The starting design is an antibody Fv modelled against a bacterial CBS domain-containing protein. It sits across a target helix and the neighbouring loops, with its heavy chain on a largely polar patch and its light chain on a hydrophobic one. Nothing here is measured in a lab: structures and outcomes alike are computed.

Target sequence: MKSRTVDSIMLPCPENLPLTPSVASGEKIVRAVELMIGHNLDRIAVIRDRRAIGMVRLEEAFKELGLEMPVPGNPE

Starting design: VH: EVQLVESGGGLVQPDGSLRLSCAVSGYSITDEYSWNWIRQTPGKGLEWVASVNYDGRKFYNPSVKGRITISRDGSKNTFYLQMNSLRAEDTAVYYCAKNSVPEDYQLLDVWGQGTLVTVSS VL: DIQLTQSPSSLSASVGDRVTITCRASKSFSSILDTLPNWYQQKPGRAPKLLIYAADKLQSGVPSRFSGSGSGTHFTLTISSLQPEDFATYYCQQQFFGVSTFGQGTKVEIK

Numbering is sequential along each chain. Residues marked heavy or light belong to the antibody, and all others to the target. The heavy CDR-H2 loop meets His39 through Asp42 and reaches the tail at Gly73 and Pro75, while CDR-H3 lies by the helix. The light CDR-L1 and CDR-L3 loops cover Val30, Ile37, Leu58, Phe62, Leu67 and Pro70. Both chains hydrogen-bond to Asn40.

Each trial makes several substitutions in the template, meaning the best design so far, and is compared with it.

## Trial 1

Q: Heavy Asn53 hydrogen-bonds to Asn40 and the His39 backbone, and light Phe97 rests on Ile37, Asn40, Leu41 and Leu58. Would heavy N53Y + light F97K be preferred over the template?

A: No, the template is predicted to bind far better. The variant has no reliable pose, so its contacts are unknown. Tyrosine may crowd a polar site, and lysine would bring charge onto a greasy surface.

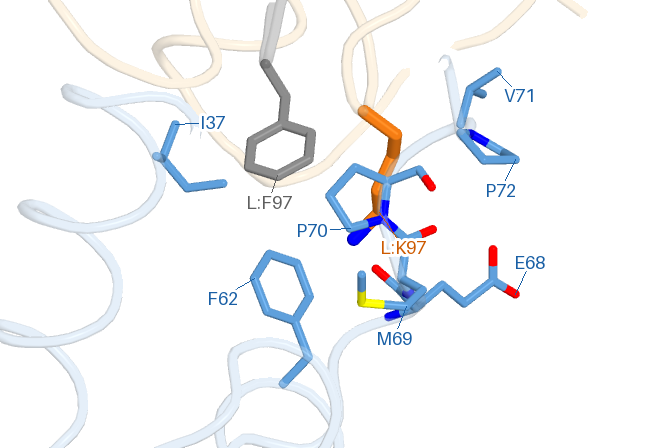
Light F97K, overlaid on the template's pose near Ile37, Phe62 and Pro70, with the old side chain gray, the new one orange and target residues blue. Throughout, dashed lines are the polar contacts of just the one model drawn; the text counts only contacts that most of the models share.

## Trial 2

Q: Heavy Tyr60 touches Pro75 and pairs backbones with Gly73, while light Phe96 lies against Ile37 and Pro70. Where does heavy Y60V + light F96W stand?

A: Far behind the template in predicted binding, with no dependable placement. Valine could shift the backbone pairing, or tryptophan could be too bulky.

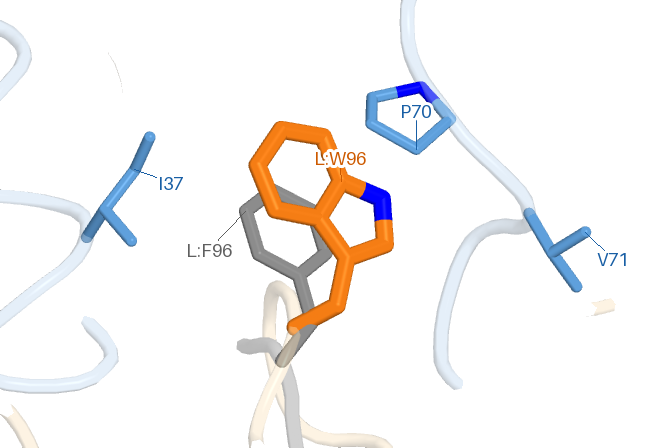
Light F96W beside Ile37, Pro70 and Val71.

## Trial 3

Q: Heavy Asn53 bonds to His39 and Asn40, and light Ile32 contacts Val30 and Leu67. In which direction does heavy N53D + light I32L push predicted binding?

A: Sharply downward, and the pose becomes uncertain. Both swaps preserve size, but aspartate cannot donate a hydrogen bond to a backbone carbonyl, and leucine branches differently. Either might matter.

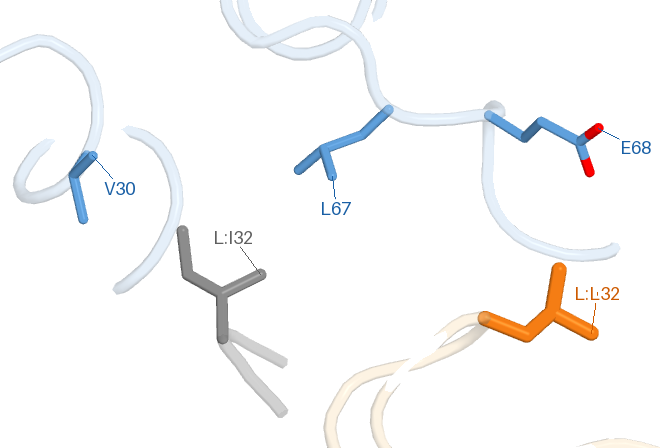
Light I32L, overlaid on the template's pose near Val30, Leu67 and Glu68.

## Trial 4

Q: Heavy Phe59 leans on Asn40 and Gly73, and heavy Gln106 hydrogen-bonds to Asn40 and the Ile37 backbone. Verdict on heavy F59Y + Q106N?

A: Predicted to be detrimental. No clear pose emerges. The shorter asparagine may fall short of its partners, or the added hydroxyl may fit poorly.

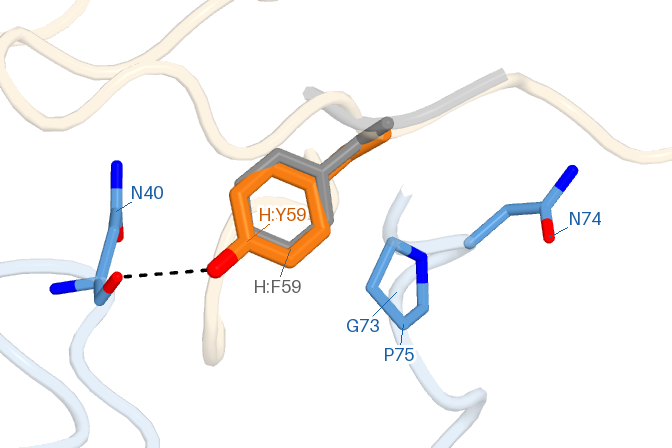
Heavy F59Y with Asn40, Gly73 and Pro75.

## Trial 5

Q: Heavy Phe59 and Tyr60 meet Asn40, Gly73 and Pro75, and light Phe96 covers Ile37 and Pro70. Assume heavy F59K + heavy Y60V + light F96Y were introduced. Is binding predicted to drop?

A: Yes, steeply, without a trustworthy pose. Removing neighbouring rings may loosen the hold on the tail. Like trial 2, though, this combines heavy Y60V with a change at light 96, leaving the cause open.

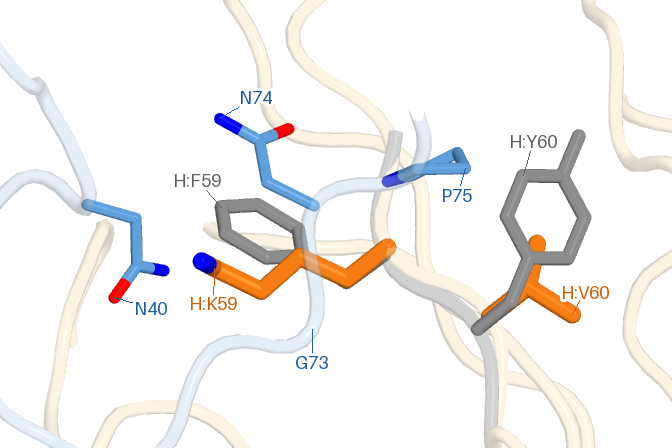
Heavy F59K + Y60V, overlaid on the template's pose by Asn40, Gly73 and Pro75.

## Trial 6

Q: Heavy Lys58 grazes Gly73 and Pro75, and heavy Gln106 bonds to Ile37 and Asn40. Does heavy K58A + Q106N retain less affinity than the template?

A: Yes, it is predicted to retain less, and its placement is unresolved. Sharing heavy Q106N with trial 4 makes that shortening a suspect, although it is never tested alone.

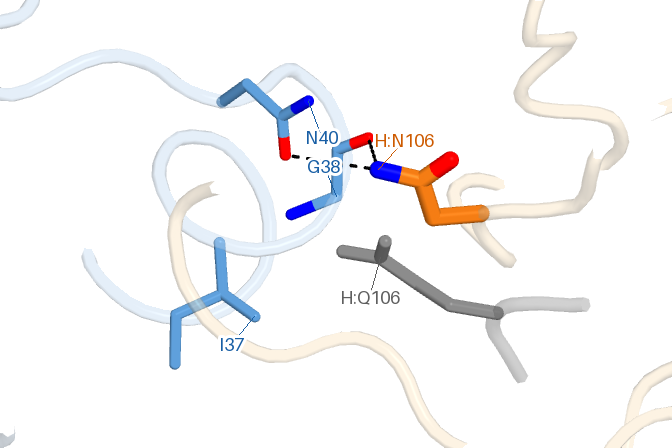
Heavy Q106N next to Ile37, Gly38 and Asn40.

## Trial 7

Q: Heavy Tyr54 stacks against and hydrogen-bonds to His39. Heavy Arg57 forms a salt bridge with Asp42 and bonds to the Asn40 backbone, while light Leu33 touches Phe62. Would heavy Y54S + heavy R57K + light L33I be preferred?

A: No, the prediction strongly favors the template. The variant finds no convincing pose. Lysine keeps the charge, so the lost ring or the reshaped light side chain seems the likelier problem.

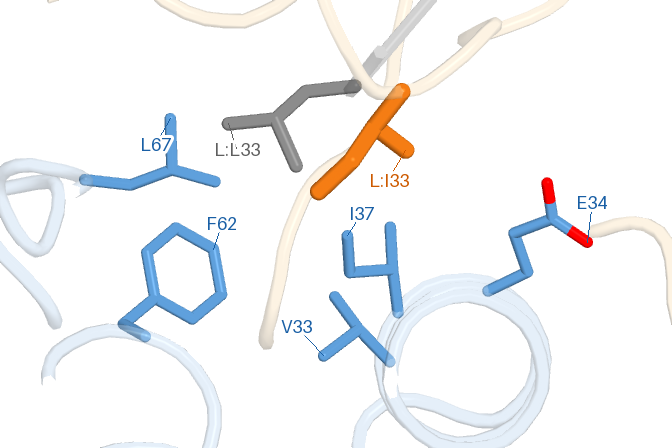
Light L33I among Val33, Ile37, Phe62 and Leu67.

## Trial 8

Q: Heavy Asn53 and Tyr54 engage His39 and Asn40, and light Ser30 brushes Leu67. Where does heavy N53Q + heavy Y54N + light S30N stand?

A: Behind the template in predicted binding, again without a settled pose. Every replacement of heavy Asn53 has accompanied a decline, hinting that both its length and its amide matter. Losing the heavy 54 ring could also contribute.

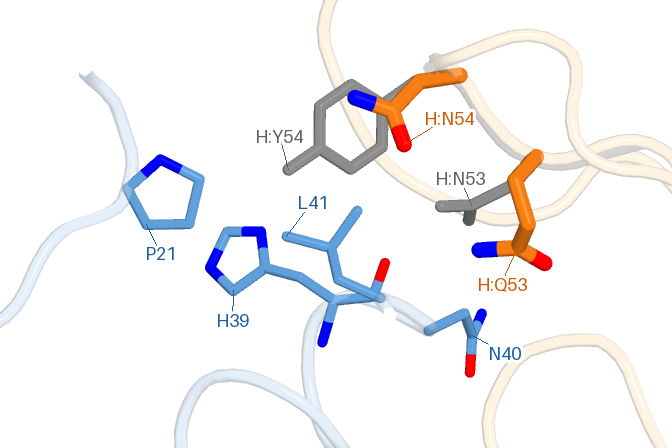
Heavy N53Q + Y54N, overlaid on the template's pose near Pro21, His39, Asn40 and Leu41.

## Trial 9

Q: Heavy Tyr54 contacts His39, and heavy Arg57 holds Asp42 and the Asn40 backbone. Which way does heavy Y54F + R57K push predicted binding?

A: Upward, making this the template. Heavy Phe54 now packs against Leu41. Heavy Lys57 keeps the Asp42 salt bridge and touches Pro75, despite lying near the positive Arg43. Heavy Lys58 pairs backbones with Glu76, heavy Phe59 reaches Pro75, and light Phe29 meets Pro70.

Since heavy R57K also appears in trial 7, it is not prohibitive in itself. Heavy 54 seems to need a ring more than a hydroxyl.

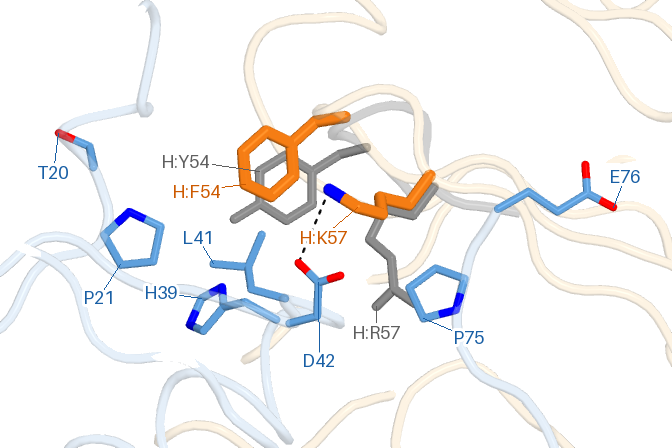
Heavy Y54F + R57K around His39, Leu41, Asp42 and Pro75.

## Trial 10

Q: Heavy Lys57 contacts Asp42 and Pro75, light Gln95 skims Asn40, and light Phe97 covers Ile37, Asn40, Leu41, Leu58 and Val71. Verdict on heavy K57L + light Q95H + light F97Y?

A: Predicted to be beneficial, and all three carry forward. Light Tyr97 keeps the ring's packing and adds a hydrogen bond to the Leu41 backbone. Heavy Leu57 rests on Leu41 and Asp42, while light His95 makes no lasting contact. Heavy Ser34 takes over a hydrogen bond to Asn40 from heavy Asn53.

The Asp42 salt bridge is apparently dispensable, perhaps because packing and the new bonds compensate.

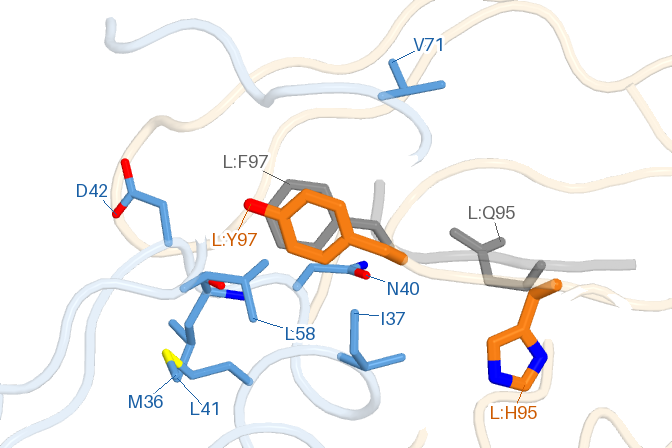
Light Q95H + F97Y near Ile37, Asn40, Leu41 and Leu58.

## Trial 11

Q: Heavy Gly56 pairs backbones with Glu76, light Leu33 touches Glu34 and Ile37, and the light Gly98 backbone bonds to Asn40. Assume heavy G56L + light L33V + light G98E. Is binding predicted to drop?

A: Yes, by a lot, and no reliable pose remains. Glycine permits close approaches and unusual turns, so either new side chain could disrupt a backbone bond. Valine also shortens the reach of light 33.

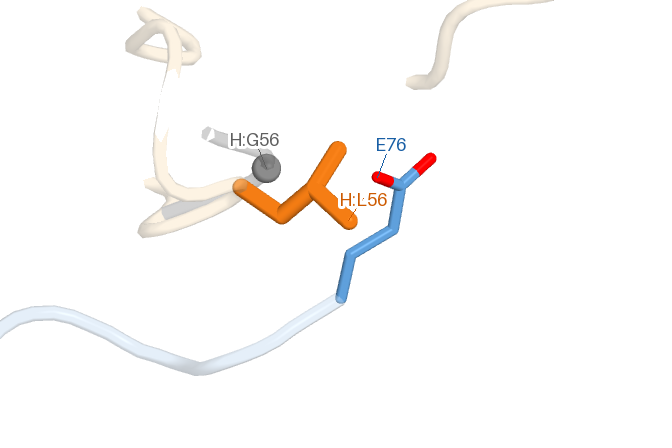
Heavy G56L, overlaid on the template's pose beside Glu76.

## Trial 12

Q: In the current template, heavy Asp104 forms a salt bridge with Arg31 and a hydrogen bond with His39. Heavy Tyr60 only grazes Asn74, and heavy Leu107 has no steady contact. Does heavy Y60D + D104G + L107F retain less affinity?

A: No, it is predicted to hold far more, and becomes the template. Heavy Gly104 just brushes Glu34, Leu35 and Gly38, while heavy Asp60 and Phe107 have no stable target contacts. Heavy Glu103 gains a backbone bond to Arg31, and light Leu33 meets Val33 and Leu67, but heavy Gln106 loses its hydrogen bonds.

These contacts hardly explain so large a gain. Glycine may let CDR-H3 settle against the helix and remove an acid near Glu34, though the other substitutions could matter too.

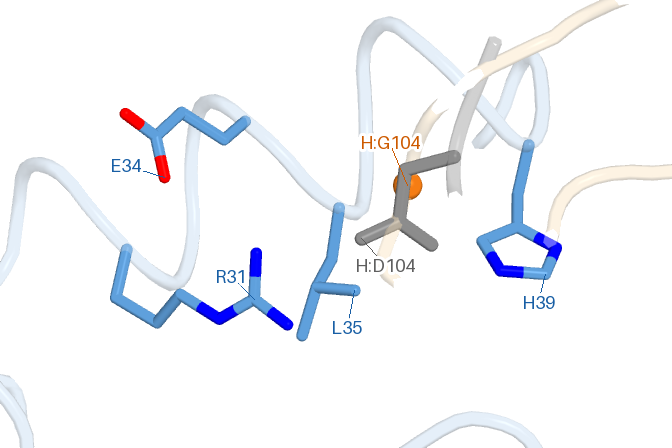
Heavy D104G facing Arg31, Glu34, Leu35 and His39.

## Trial 13

Q: Heavy Ser34 hydrogen-bonds to Asn40, and heavy Leu57 lies on Asp42, Gly73 and Asn74. Would heavy S34F + L57S be preferred?

A: No, the template is expected to bind far better. Heavy Phe34 touches Asn40 but cannot supply the hydrogen bond, and heavy Ser57 falls out of contact. The backbone pairings of heavy Gly56 with Glu76 and heavy Lys58 with Asn74 also vanish, suggesting that leucine helps seat the tail.

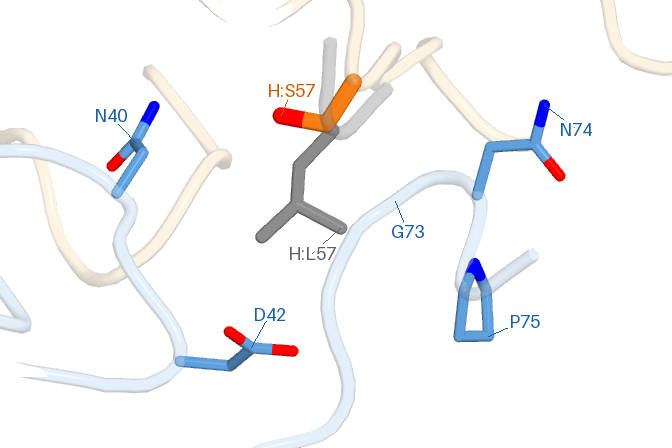
Heavy L57S near Asp42, Gly73, Asn74 and Pro75.

## Trial 14

Q: Heavy Gly104 skims Glu34, Leu35 and Gly38, and light Tyr97 nestles among Ile37, Asn40, Leu41, Leu58, Pro70 and Pro72. Where does heavy G104E + light Y97W stand?

A: Far behind in predicted binding, with an uncertain pose. Glutamate puts bulk and negative charge near Glu34, and tryptophan may overfill its site.

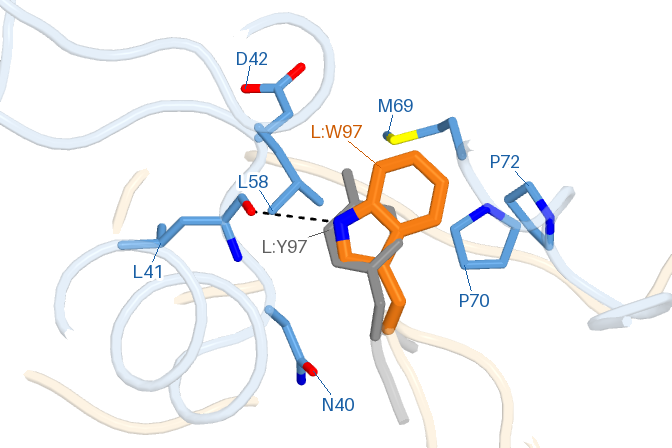
Light Y97W among Asn40, Leu41, Leu58 and Pro70.

## Trial 15

Q: Heavy Asp55 sits near the like-charged Asp42, and light Ser100 makes no steady contact. In which direction does heavy D55E + light S100T push predicted binding?

A: Upward, so it becomes the template. Heavy Glu55 remains near Asp42 but reaches Arg43 for a salt bridge and packs against Pro18. Heavy Glu32 also picks up Thr20, while heavy Asn53 loses its bond to the His39 backbone. With light Thr100 still out of contact, the longer acid is the likelier contributor.

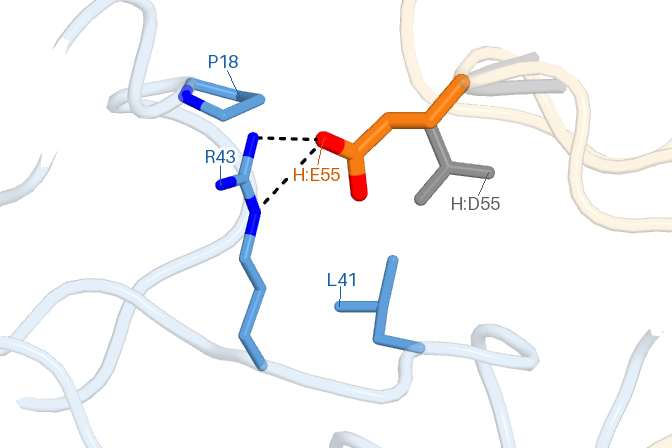
Heavy D55E with Pro18, Leu41 and Arg43.

## Trial 16

Q: Heavy Phe59 rests on Asn40 and Gly73, and heavy Gly104 lightly touches Arg31, Glu34, Leu35 and Gly38. Verdict on heavy F59W + G104D?

A: Predicted to be detrimental. Heavy Trp59 keeps the same partners, and heavy Asp104 regains its bonds to Arg31 and His39. Heavy Gln106 recovers hydrogen bonds too, but packing disappears between heavy Glu32 and Thr20, heavy Phe54 and Pro21, and heavy Val101 and Gly38. The polar bonds may come at the expense of a close fit, though tryptophan could share responsibility.

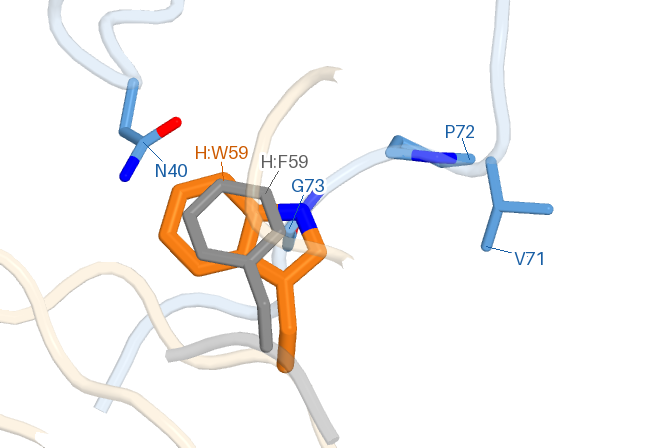
Heavy F59W beside Asn40, Pro72 and Gly73.

## Trial 17

Q: Heavy Leu57 spans Asp42 and Gly73 through Pro75, while heavy Lys58 pairs backbones with Asn74 and touches Glu76. Assume heavy L57K + K58A. Is binding predicted to drop?

A: Yes, it is predicted to fall. Heavy Lys57 restores the Asp42 salt bridge without leucine's packing, and heavy Ala58 loses contact. Glu76 also parts from heavy Gly56 and heavy Arg72. New bonds to the Ile37 and Gly38 backbones apparently cannot offset the looser tail.

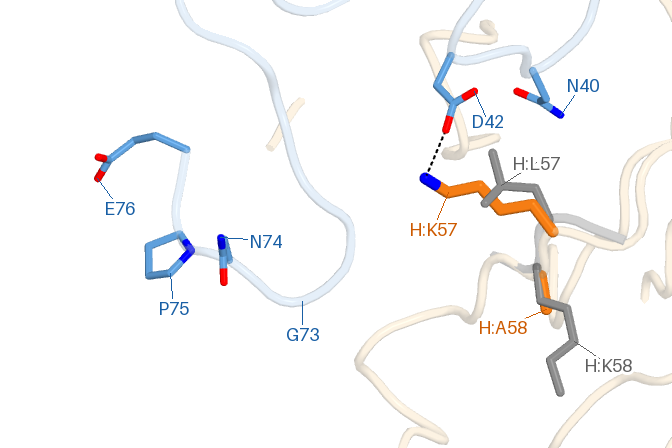
Heavy L57K + K58A along Asp42, Asn74, Pro75 and Glu76.

## Trial 18

Q: Heavy Glu55 engages Pro18 and Arg43, light His95 touches Gly38 and bonds to Asn40, and light Tyr97 covers Ile37, Asn40, Leu41, Leu58 and Pro70. Does heavy E55D + light H95Q + light Y97F retain less affinity?

A: Yes, far less is predicted for this return to the starting residues. Heavy Asp55 loses Pro18 and Arg43 yet stays near Asp42, and light Gln95 only grazes Asn40. Light Phe97 actually packs more widely, so the lost polar links, along with lost heavy-chain packing on Thr20, Pro21 and Gly38, offer the likelier explanation.

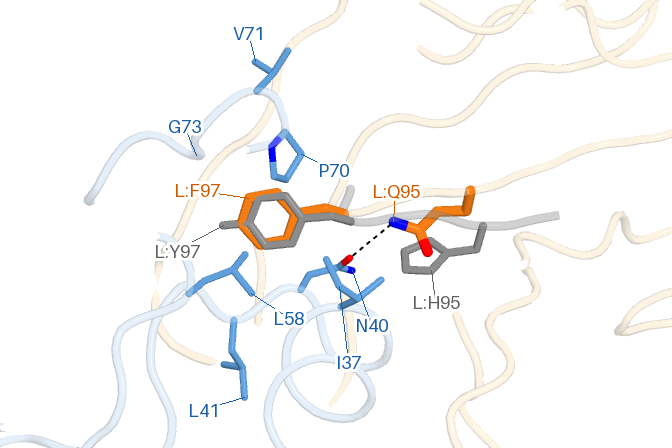
Light H95Q + Y97F near Ile37, Asn40, Leu41 and Pro70.

## What this target wants

The best design is the template from trial 15, carrying heavy Y54F + D55E + R57L + Y60D + D104G + L107F and light Q95H + F97Y + S100T. It is predicted to bind far better than the start, with a confidently modelled interface.

Final design: VH: EVQLVESGGGLVQPDGSLRLSCAVSGYSITDEYSWNWIRQTPGKGLEWVASVNFEGLKFDNPSVKGRITISRDGSKNTFYLQMNSLRAEDTAVYYCAKNSVPEGYQFLDVWGQGTLVTVSS VL: DIQLTQSPSSLSASVGDRVTITCRASKSFSSILDTLPNWYQQKPGRAPKLLIYAADKLQSGVPSRFSGSGSGTHFTLTISSLQPEDFATYYCQQHFYGVTTFGQGTKVEIK

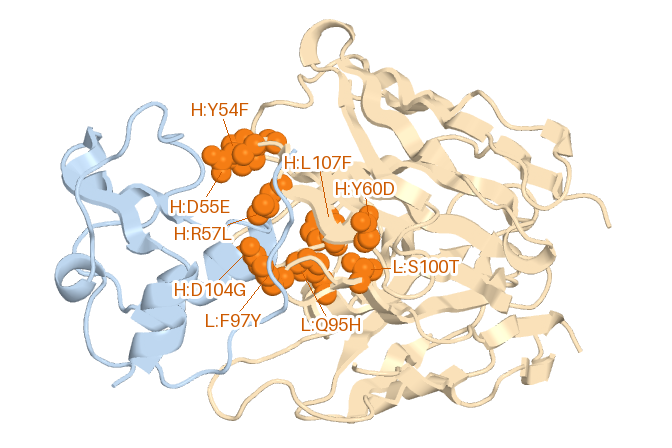
The whole final complex, with the target pale blue, the antibody pale orange and side chains that differ from the start as orange spheres.

Because substitutions always come in groups, preferences at individual positions are inferences. The predictions favor surrounding Asn40 with hydrogen-bond partners: heavy Ser34, heavy Asn53, light His95 and the backbone of light Gly98. On the hydrophobic face, they favor light Phe96 and Tyr97 over Ile37 and its neighbours, with the aliphatic light Ile32 and Leu33 against Leu67.

In CDR-H2, they favor phenylalanine at heavy 54 for Pro18, Pro21 and Leu41, and an acid at heavy 55 long enough to reach Arg43. Heavy Gly56, Leu57, Lys58 and Phe59 hold the tail through packing and backbone pairing. Against the helix, the preference is for no side chain at heavy 104.

The predictions lean against tryptophan at these aromatic positions, small polar residues at heavy 54 or 57, acids at heavy 104, and side chains in place of the interface glycines. Above all, they disfavor buying a salt bridge at the cost of close packing on the helix and tail.